Student: The target is DNA-directed RNA polymerase II subunit RPB7.

Target sequence: MFYHISLEHEILLHPRYFGPMLSDTVRQMLFTEVEGTCTGKYGFVIAVTTIDDIGSGMVQPGRGFVLYPIKYKAIVFRPFKGEVLDAIVSQVNKIGLFCEIGPMQCFISRHVSRATGLGSRLFFLVF

Starting minibinder sequence: GREEFREFMREEFEEMLEEARREGVSPKELEEARRVFERALRQAMELLAKAEFGSPEEERRTMQKLGAYILALAGGAPGFPFSAFFN

The two are predicted to dock like this:
Amino acid sequence: MFYHISLEHEILLHPRYFGPMLSDTVRQMLFTEVEGTCTGKYGFVIAVTTIDDIGSGMVQPGRGFVLYPIKYKAIVFRPFKGEVLDAIVSQVNKIGLFCEIGPMQCFISRHVSRATGLGSRLFFLVF
Amino acid sequence: GREEFREFMREEFEEMLEEARREGVSPKELEEARRVFERALRQAMELLAKAEFGSPEEERRTMQKLGAYILALAGGAPGFPFSAFFN
């Protein structure tokens, strides 16, 4: 079901983003790169809750990109304790349609017609 | 906070059920969706209560994403508890 776990990810930063806003840039890249991804071991990463450590940057050969190792915590969804099923469920019902996220097929059920103008508003909650 | 999230989620779910009812989803399927929703929301509230967030913004983002996922699970509950949608 839902779990709060510690994870690691590497961010490759383009030289144009060096400067006083570097930590904000790395933070946003982390969210974009890890949220919504799925692994068989940890399941589906729903949301990053905190960044525990931004490691020392490693300058890469060539154009001066810098690799940052990031330690963070996130809430993940794993379909069932002790069991990971890579199932594609392709079913269209009259109240929704489907899309694929990692090894799971997702079901979109309300406000699909309202999403045409916004694209990413499928079940997007406003708080 | 968390209590506002709980109330918002219940309101959104009830709207989802009403739309599903109007679209002809059976009462059995609607009841199953409710069971999935309540279980998922309960676990999410427990997890949010224990989580430490880097900022209030990260807490809001987490609740938004988790909420969308809970509604996705409930909307797909009939016959496939492993189905979810998220974007």
């Amino acid at each position: 079901m839902f779990y709060h776990i510690s994870l690691e990810h590497e961010i490759l930063l383009h030289p144009r983003y060096f400067g006083p806003m570097l930590s904000d840039t790395v933070r946003q890249m982390l969210f974009t790169e890890v949220e919504g991804t799925c692994t068989g071991k940890y399941g589906f990463v729903i949301a990053v809750t905190t960044i525990d450590d931004i490691g020392s940057g490693m300058v890469q050969p060539g154009r001066g990109f810098v690799l940052y190792p990031i330690k963070y915590k996130a809430i993940v969804f794993r379909p069932f304790k002790g069991e990971v099923l890579d199932a594609i469920v392709s079913q269209v019902n009259k109240i929704g349609l489907f899309c694929e996220i990692g090894p799971m097929q997702c079901f979109i059920s309300r406000h699909v017609s309202r999403a045409t103008g916004l694209g990413s508003r499928l079940f997007f909650l406003v708080f | 906070g968390r209590e506002e999230f709980r109330e918002f989620m219940r309101e959104e779910f009830e709207e989802m059920l009403e739309e599903a009812r109007r679209e002809g989803v059976s009462p059995k399927e609607l009841e199953e969706a409710r069971r999935v929703f309540e279980r998922a929301l309960r676990q999410a509230m427990e997890l949010l209560a224990k989580a430490e967030f880097g900022s209030p913004e990260e807490e809001r983002r987490t609740m938004q994403k988790l909420g969308a996922y809970i509604l996705a699970l409930a909307g797909g509950a009939p016959g496939f508890p492993f189905s979810a949608f998220f974007n």

Tutor: All structures and binding effects here are computed estimates that experiments would have to confirm.

Student: Does Glu19Val + Ala68Glu + Phe85Arg make the starting design a weaker binder?

Tutor: Not weaker, just about equivalent in the prediction. Binder position 19 makes no lasting contact either way. Glu68 loses alanine's faint touch on target Phe123 and Leu125, and Arg85 gives up target Phe107, while the binder shifts to bring Ala72 against target Gly102. The lost contacts seem dispensable. The starting design remains the template for further mutations.

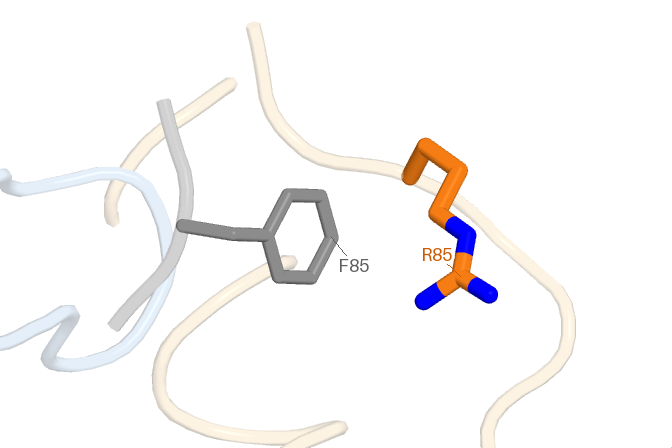
Phe85Arg, with the old binder laid onto the new pose, the old side chain gray and the new orange; target residues, blue in close-ups, are too distant to appear. Each close-up shows one of several predicted models, with close polar atoms joined by dashes; the text goes by what most predictions agree on, which may be fewer bonds.

Student: Does Glu19Gln + Ala20Phe + Arg61Gln + Leu66Tyr weaken or strengthen the association?

Tutor: It greatly weakens the predicted association, and no reliable pose emerges. In the template's third helix, Arg61 lies against target Phe31 and forms a salt bridge with target Glu35, while Leu66 meets target Phe2 and Ile75. Lost charge or crowding by tyrosine could be responsible; positions 19 and 20 start outside the interface.

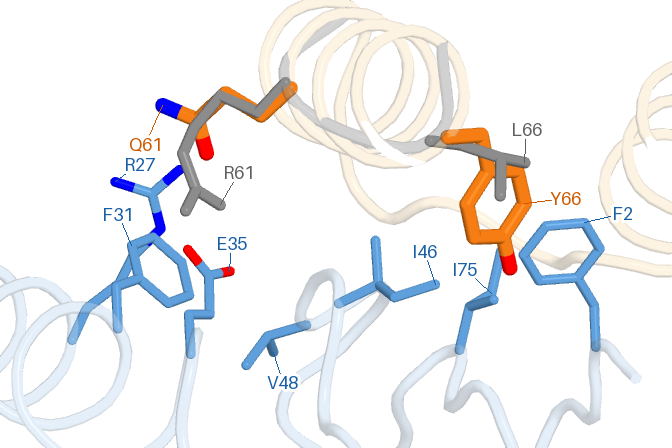
Leu66Tyr + Arg61Gln laid onto the template's pose, near target Phe2, Phe31, Glu35 and Ile75.

Student: Characterise the effect of Phe53Tyr + Lys65Glu.

Tutor: Unfavourable: predicted binding suffers, and the binder's placement becomes uncertain. The template's Lys65 pairs with target Glu35, so glutamate probably turns attraction into repulsion. The hydroxyl added at loop position 53, beside target Thr49, may also matter.

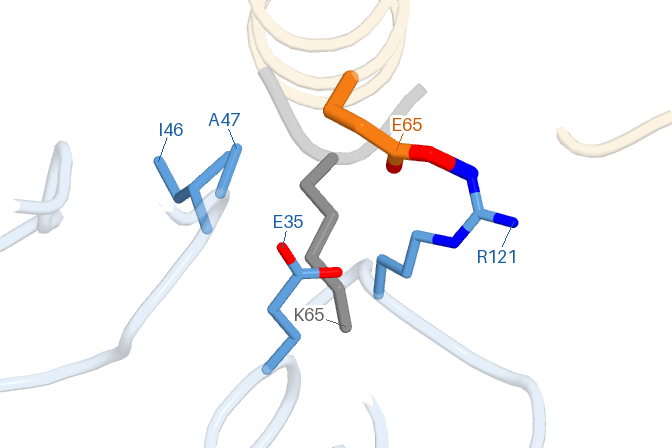
Lys65Glu with target Glu35, Ile46 and Ala47.

Student: Might Arg61Met + Asn87Leu make a weaker binder?

Tutor: Yes, a far weaker one by prediction, with no dependable pose. Methionine could still cover target Phe31 but cannot replace the salt bridge to target Glu35. Since the binder's Asn87 has no stable contact, losing Arg61 is the likelier cause.

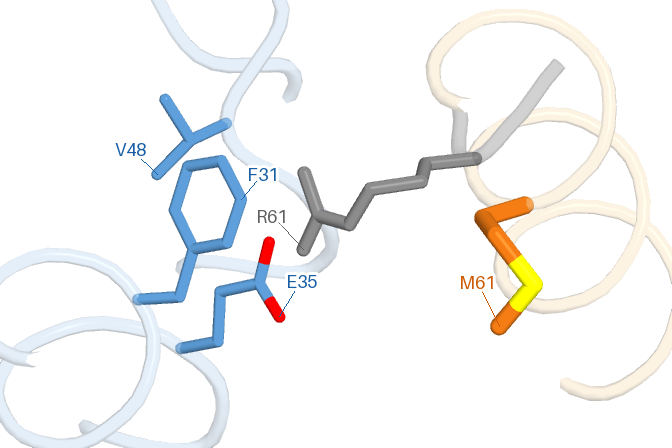
Arg61Met with target Phe31, Glu35 and Val48.

Student: Does Val36Thr + Tyr69Phe weaken or strengthen binding?

Tutor: It strengthens predicted binding and becomes the template. Phe69 keeps tyrosine's partners, target Phe2, Phe44, Ile46 and Phe77, and this hydrophobic patch may prefer a ring without a hydroxyl. Position 36 stays out of contact, though an indirect effect is possible. As the pose shifts, Thr62 trades target Ala47 for Thr49, and the binder's Gly54 loses its backbone hydrogen bond to that threonine.

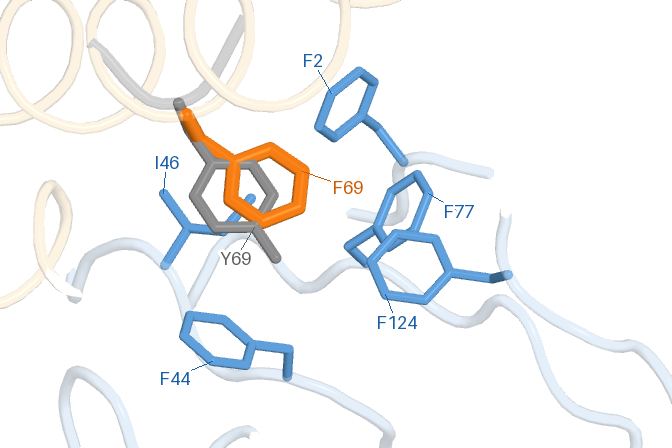
Tyr69Phe among target Phe2, Phe44, Ile46 and Phe77, with the old binder laid onto the new pose.

Student: How would you characterise Glu29Leu + Phe53Leu + Ala72Gln?

Tutor: Favourable: modelled binding improves, and all three carry forward. Gln72 reaches target Pro103, which the short alanine does not. Leu53 preserves the contact with target Thr49, and Leu29 drops a marginal one with target Arg121. The binder also moves, setting Ala44 against target Phe2, Ala51 against target His4, and Glu32 near the similarly charged target Asp86. No single mutation can take the credit.

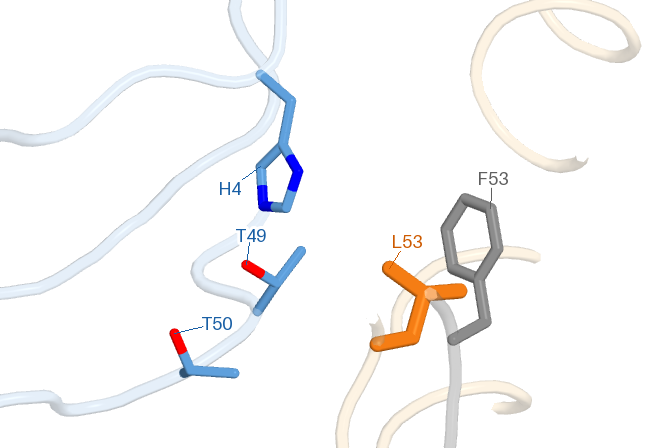
Phe53Leu with target His4, Thr49 and Thr50.

Student: Is the binder weaker with Leu66Phe + Phe69Gly?

Tutor: Yes, it is predicted to be much weaker and cannot be placed reliably. Glycine removes the ring covering the patch around target Phe44 and Phe77, and may loosen the helix. A larger residue at 66 does not appear to compensate.

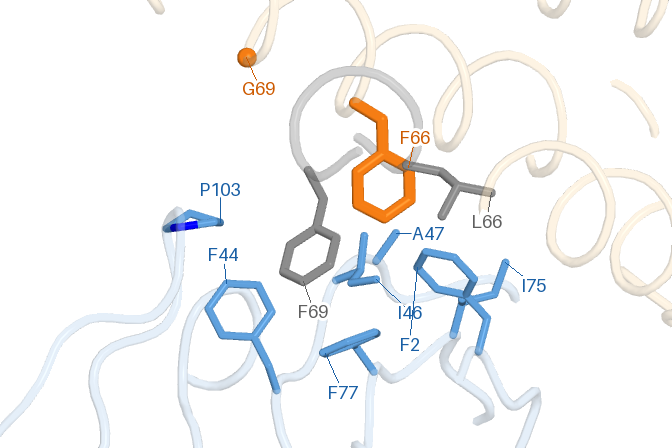
Phe69Gly + Leu66Phe laid onto the template's pose, near target Phe2, Phe44, Ile75 and Phe77.

Student: Does Glu32Arg + Gln43Asn loosen or tighten the association?

Tutor: It tightens the computed association, giving a new template. Both mutations lie in the second helix. Position 32 gives up a salt bridge to target Arg121, but now pairs with target Asp86 instead of repelling it, and leans on target Phe124. The shorter Asn43 leaves target Met1 to touch target Phe2 and hydrogen-bond to its backbone. Either mutation could explain the gain.

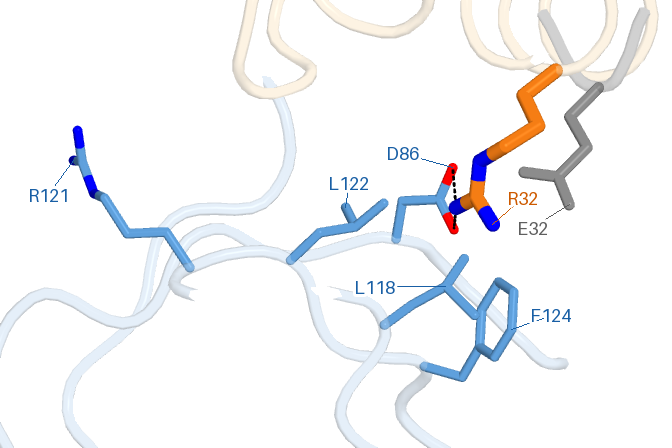
Glu32Arg with target Asp86, Arg121 and Phe124.

Student: Describe the effect of Leu48Ser + Leu53His + Arg61Ser + Leu66Met.

Tutor: Very unfavourable: predicted binding falls sharply, leaving no trustworthy pose. Ser61 cannot form a salt bridge with target Glu35, and the leucines at 48 and 53, near target Ile75 and Thr49 respectively, turn polar. Met66 remains hydrophobic, but its effect cannot be separated.

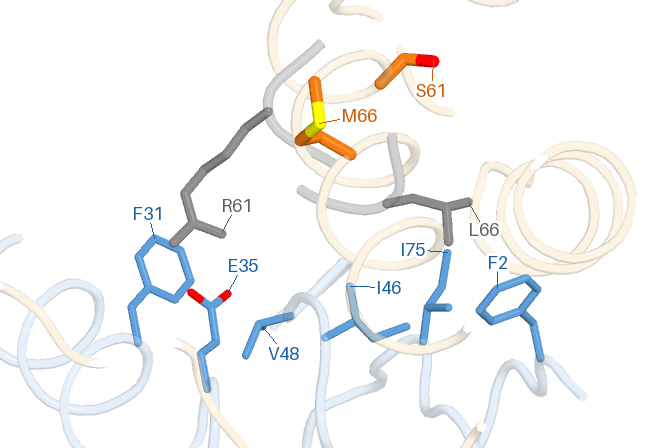
Leu66Met + Arg61Ser laid onto the template's pose, near target Phe2, Phe31, Glu35 and Ile75.

Student: Would Thr36Asn + Ala40Leu make a weaker binder?

Tutor: Yes, weaker in the model. The template's Ala40 fits against target Met1 and Phe2, whereas Leu40 keeps only Phe2. The binder shifts, separating Arg32 from target Phe124, perhaps because leucine needs more room. Position 36 still has no steady partner.

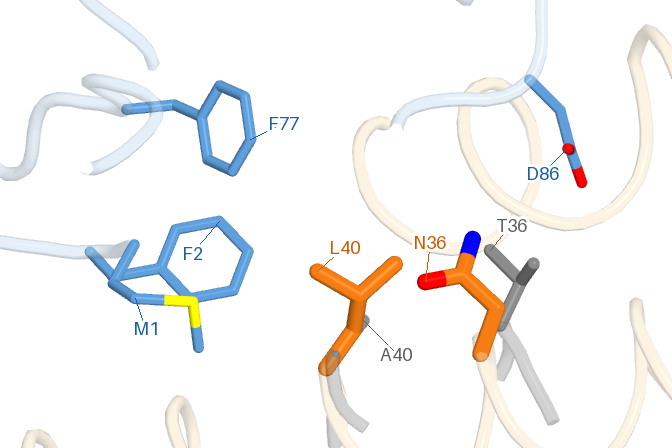
Ala40Leu + Thr36Asn with target Met1, Phe2, Phe77 and Asp86.

Student: Does Arg39Phe + Leu47His + Arg61Tyr weaken or strengthen binding?

Tutor: It severely weakens predicted binding, and the pose is unresolved. The template's Leu47 nestles among target Phe2, Tyr3, His4 and Ile75, where polar histidine may fit poorly. Tyr61 also lacks the charge to pair with target Glu35. Arg39 only grazes the target in this template, so its replacement is a less obvious cause.

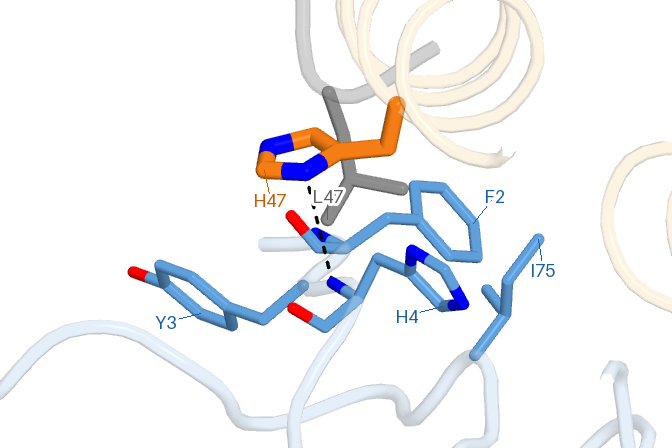
Leu47His with target Phe2, Tyr3, His4 and Ile75.

Student: Characterise Arg32Glu + Leu53Phe + Phe69Tyr.

Tutor: Strongly unfavourable: expected binding suffers badly when these starting residues return. Glu32 loses target Asp86 and Phe124. Tyr69 gains a hydrogen bond to the backbone of target Ile101 but leaves target Phe44, while Phe53 stays on target Thr49. The binder's Leu47 also slips off target His4 and Ile75. New hydrogen bonding apparently does not repay the lost packing and charge pairing.

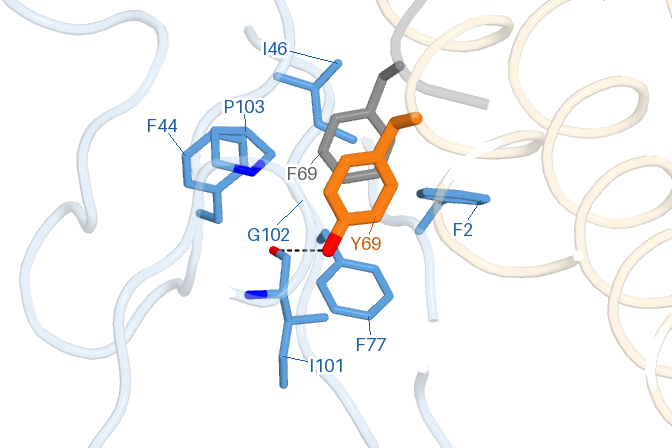
Phe69Tyr with target Phe2, Phe44, Phe77 and Ile101.

Student: I wonder whether Leu53Gln + Lys65Gln makes the binder weaker.

Tutor: Yes, far weaker as computed, with no convincing pose. Neutral Gln65 cannot keep the salt bridge to target Glu35, and Gln53 replaces a hydrophobic contact on target Thr49 with a polar group. Merely removing the charge at 65 may therefore be costly, though both mutations could contribute.

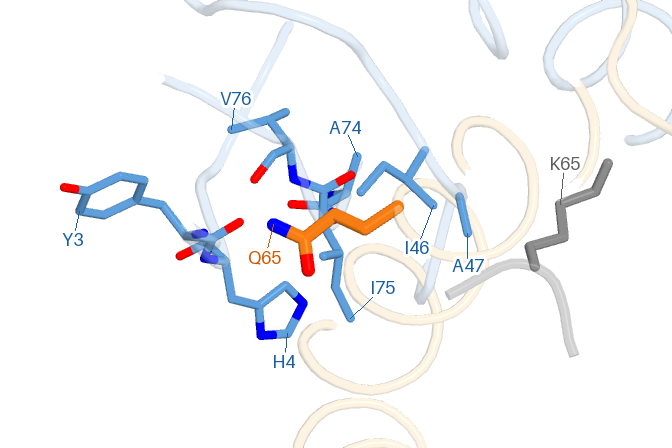
Lys65Gln laid onto the template's pose, near target Ile46, Ala47 and Ile75.

Student: Does Leu48Tyr + Leu66Ser + Phe69Leu strengthen or weaken the association?

Tutor: It greatly weakens the modelled association, and no clear placement remains. Ser66 withdraws hydrophobic bulk from target Phe2 and Ile75, while Leu69 probably covers less of the aromatic patch than a ring does. Tyr48 adds bulk where leucine only skims target Ile75.

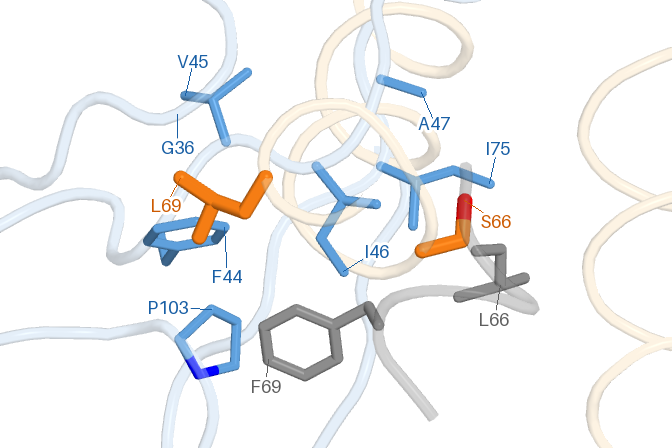
Phe69Leu + Leu66Ser laid onto the template's pose, near target Phe44, Ile46 and Ile75.

Student: What is the effect of Ala33His + Gly54Pro + Glu58Asp + Thr62Val?

Tutor: Favourable: predicted binding improves, and this becomes the template. Val62 swaps a hydroxyl for a methyl and sits on target Ala47 and Thr49 rather than Thr49 and Ile75. Asp58 keeps the salt bridge to target Arg27, while His33 and Pro54 make only glancing contacts. In the adjusted pose, Arg61 hydrogen-bonds to the backbone of target Val48 and Leu66 reaches target Ile46, although Ala51 leaves target His4. Together the mutations may seat the third helix better.

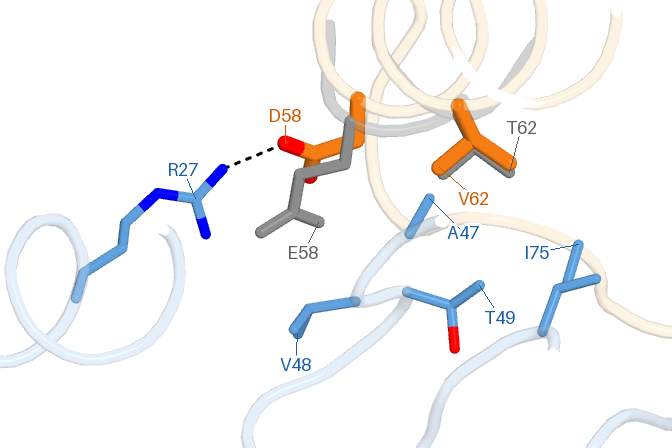
Thr62Val + Glu58Asp with target Arg27, Ala47 and Thr49.

Student: Does His33Val + Val62His + Phe69Met give a weaker binder?

Tutor: Yes, the prediction is much weaker, without a credible pose. Histidine may be too large and polar for valine's place against target Ala47 and Thr49, and flexible methionine lacks the flat face that Phe69 offers the target's aromatic residues. His33 has little contact to lose.

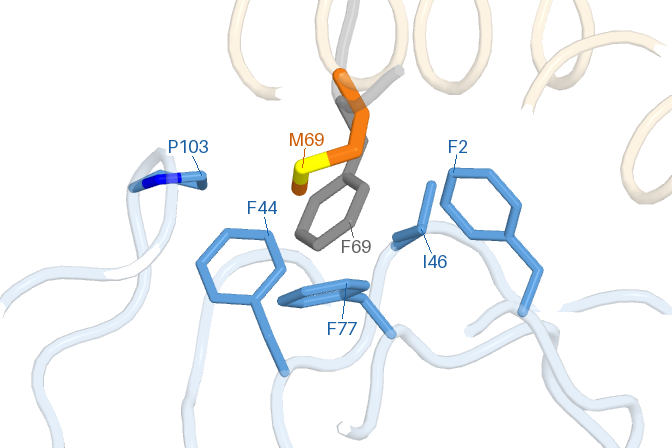
Phe69Met with target Phe2, Phe44, Ile46, Phe77 and Pro103.

Student: Does His33Pro + Arg61Lys + Lys65Asp weaken or strengthen binding?

Tutor: It weakens computed binding a great deal. Lys61 retains target Phe31 and the salt bridge to target Glu35, but loses the hydrogen bond to target Val48. Asp65 puts a negative charge beside that same glutamate, a likely penalty, and Pro33 may distort the second helix.

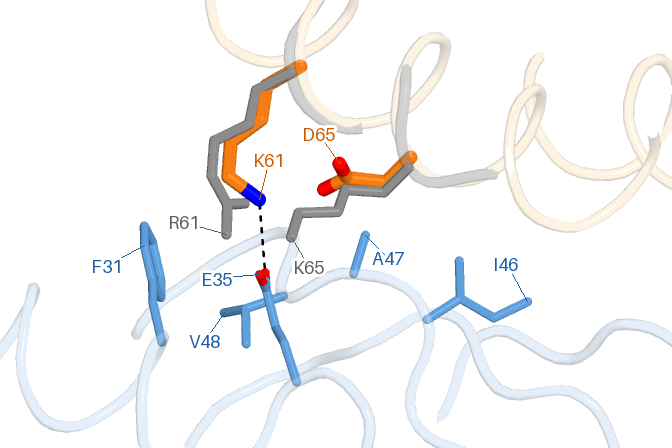
Arg61Lys + Lys65Asp with target Phe31, Glu35 and Val48.

Student: Characterise the effect of Glu18Ala + Arg60Lys.

Tutor: Neutral: predicted binding is essentially unaltered, and the template stays. Neither helical position engages the target before or after mutation.

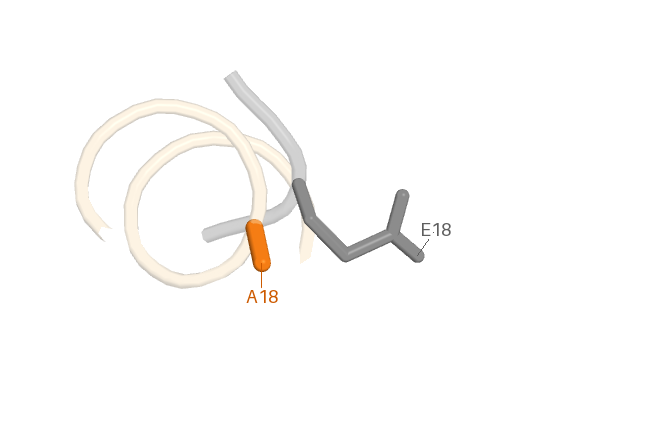
Glu18Ala, with no target residue near enough to draw.

Student: Might Leu47Ile + Phe80Lys make the binder weaker?

Tutor: Not weaker, just roughly equal in the model, so neither is kept. Ile47 holds target Phe2 and Tyr3 and exchanges target His4 for Ile75, suggesting that a similar aliphatic shape serves here. Loop position 80 has no lasting contact in either form.

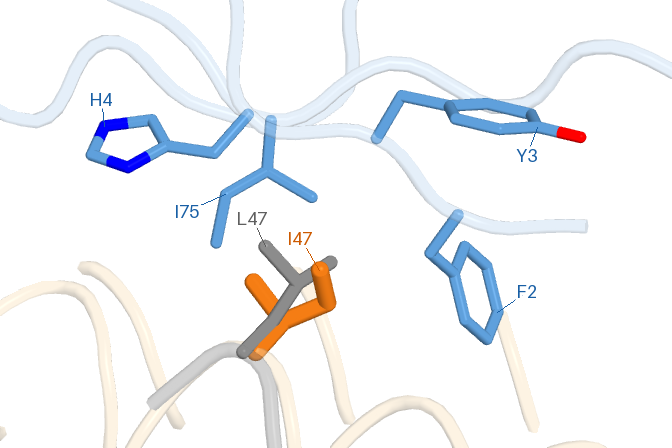
Leu47Ile with target Phe2, Tyr3, His4 and Ile75.

Student: Which design is best overall?

Tutor: The current template, predicted to bind far better than the start. It carries Glu29Leu + Glu32Arg + Ala33His + Val36Thr + Gln43Asn + Phe53Leu + Gly54Pro + Glu58Asp + Thr62Val + Tyr69Phe + Ala72Gln.

Final sequence: GREEFREFMREEFEEMLEEARREGVSPKLLERHRRTFERALRNAMELLAKAELPSPEDERRVMQKLGAFILQLAGGAPGFPFSAFFN

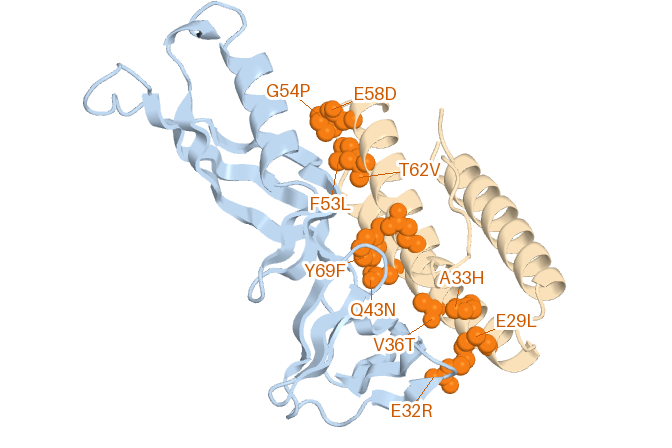
The final complex, with the target pale blue, the binder pale orange and side chains that differ from the start as orange spheres.

Student: What does this target want from a binder?

Tutor: The mutations come in groups, so individual preferences are inferences. The predictions favour a hydrophobic face on the binder's third helix: Phe69 over target Phe2, Phe44, Ile46 and Phe77, supported by Leu66, Ile70 and Leu73, with compact Val62 on target Ala47 and Thr49. Beside it they favour complementary charges, with Arg61 and Lys65 facing target Glu35 and an acid at 58 facing target Arg27. Gln72 extends the contact to target Pro103, and loop residue Leu53 covers target Thr49.

On the second helix, they favour small residues at 40 and 44, Asn43 bonding to the backbone of target Phe2, and leucine or isoleucine at 47. Arg39 pairs with target Glu83, and Arg32 rests on target Phe124, though its salt bridge to target Asp86 is not evident in the final pose.

They disfavour designs that remove the positive charge at 61 or 65, put an acid at 32, enlarge 40 or 62, replace Leu66, or strip the ring from 69.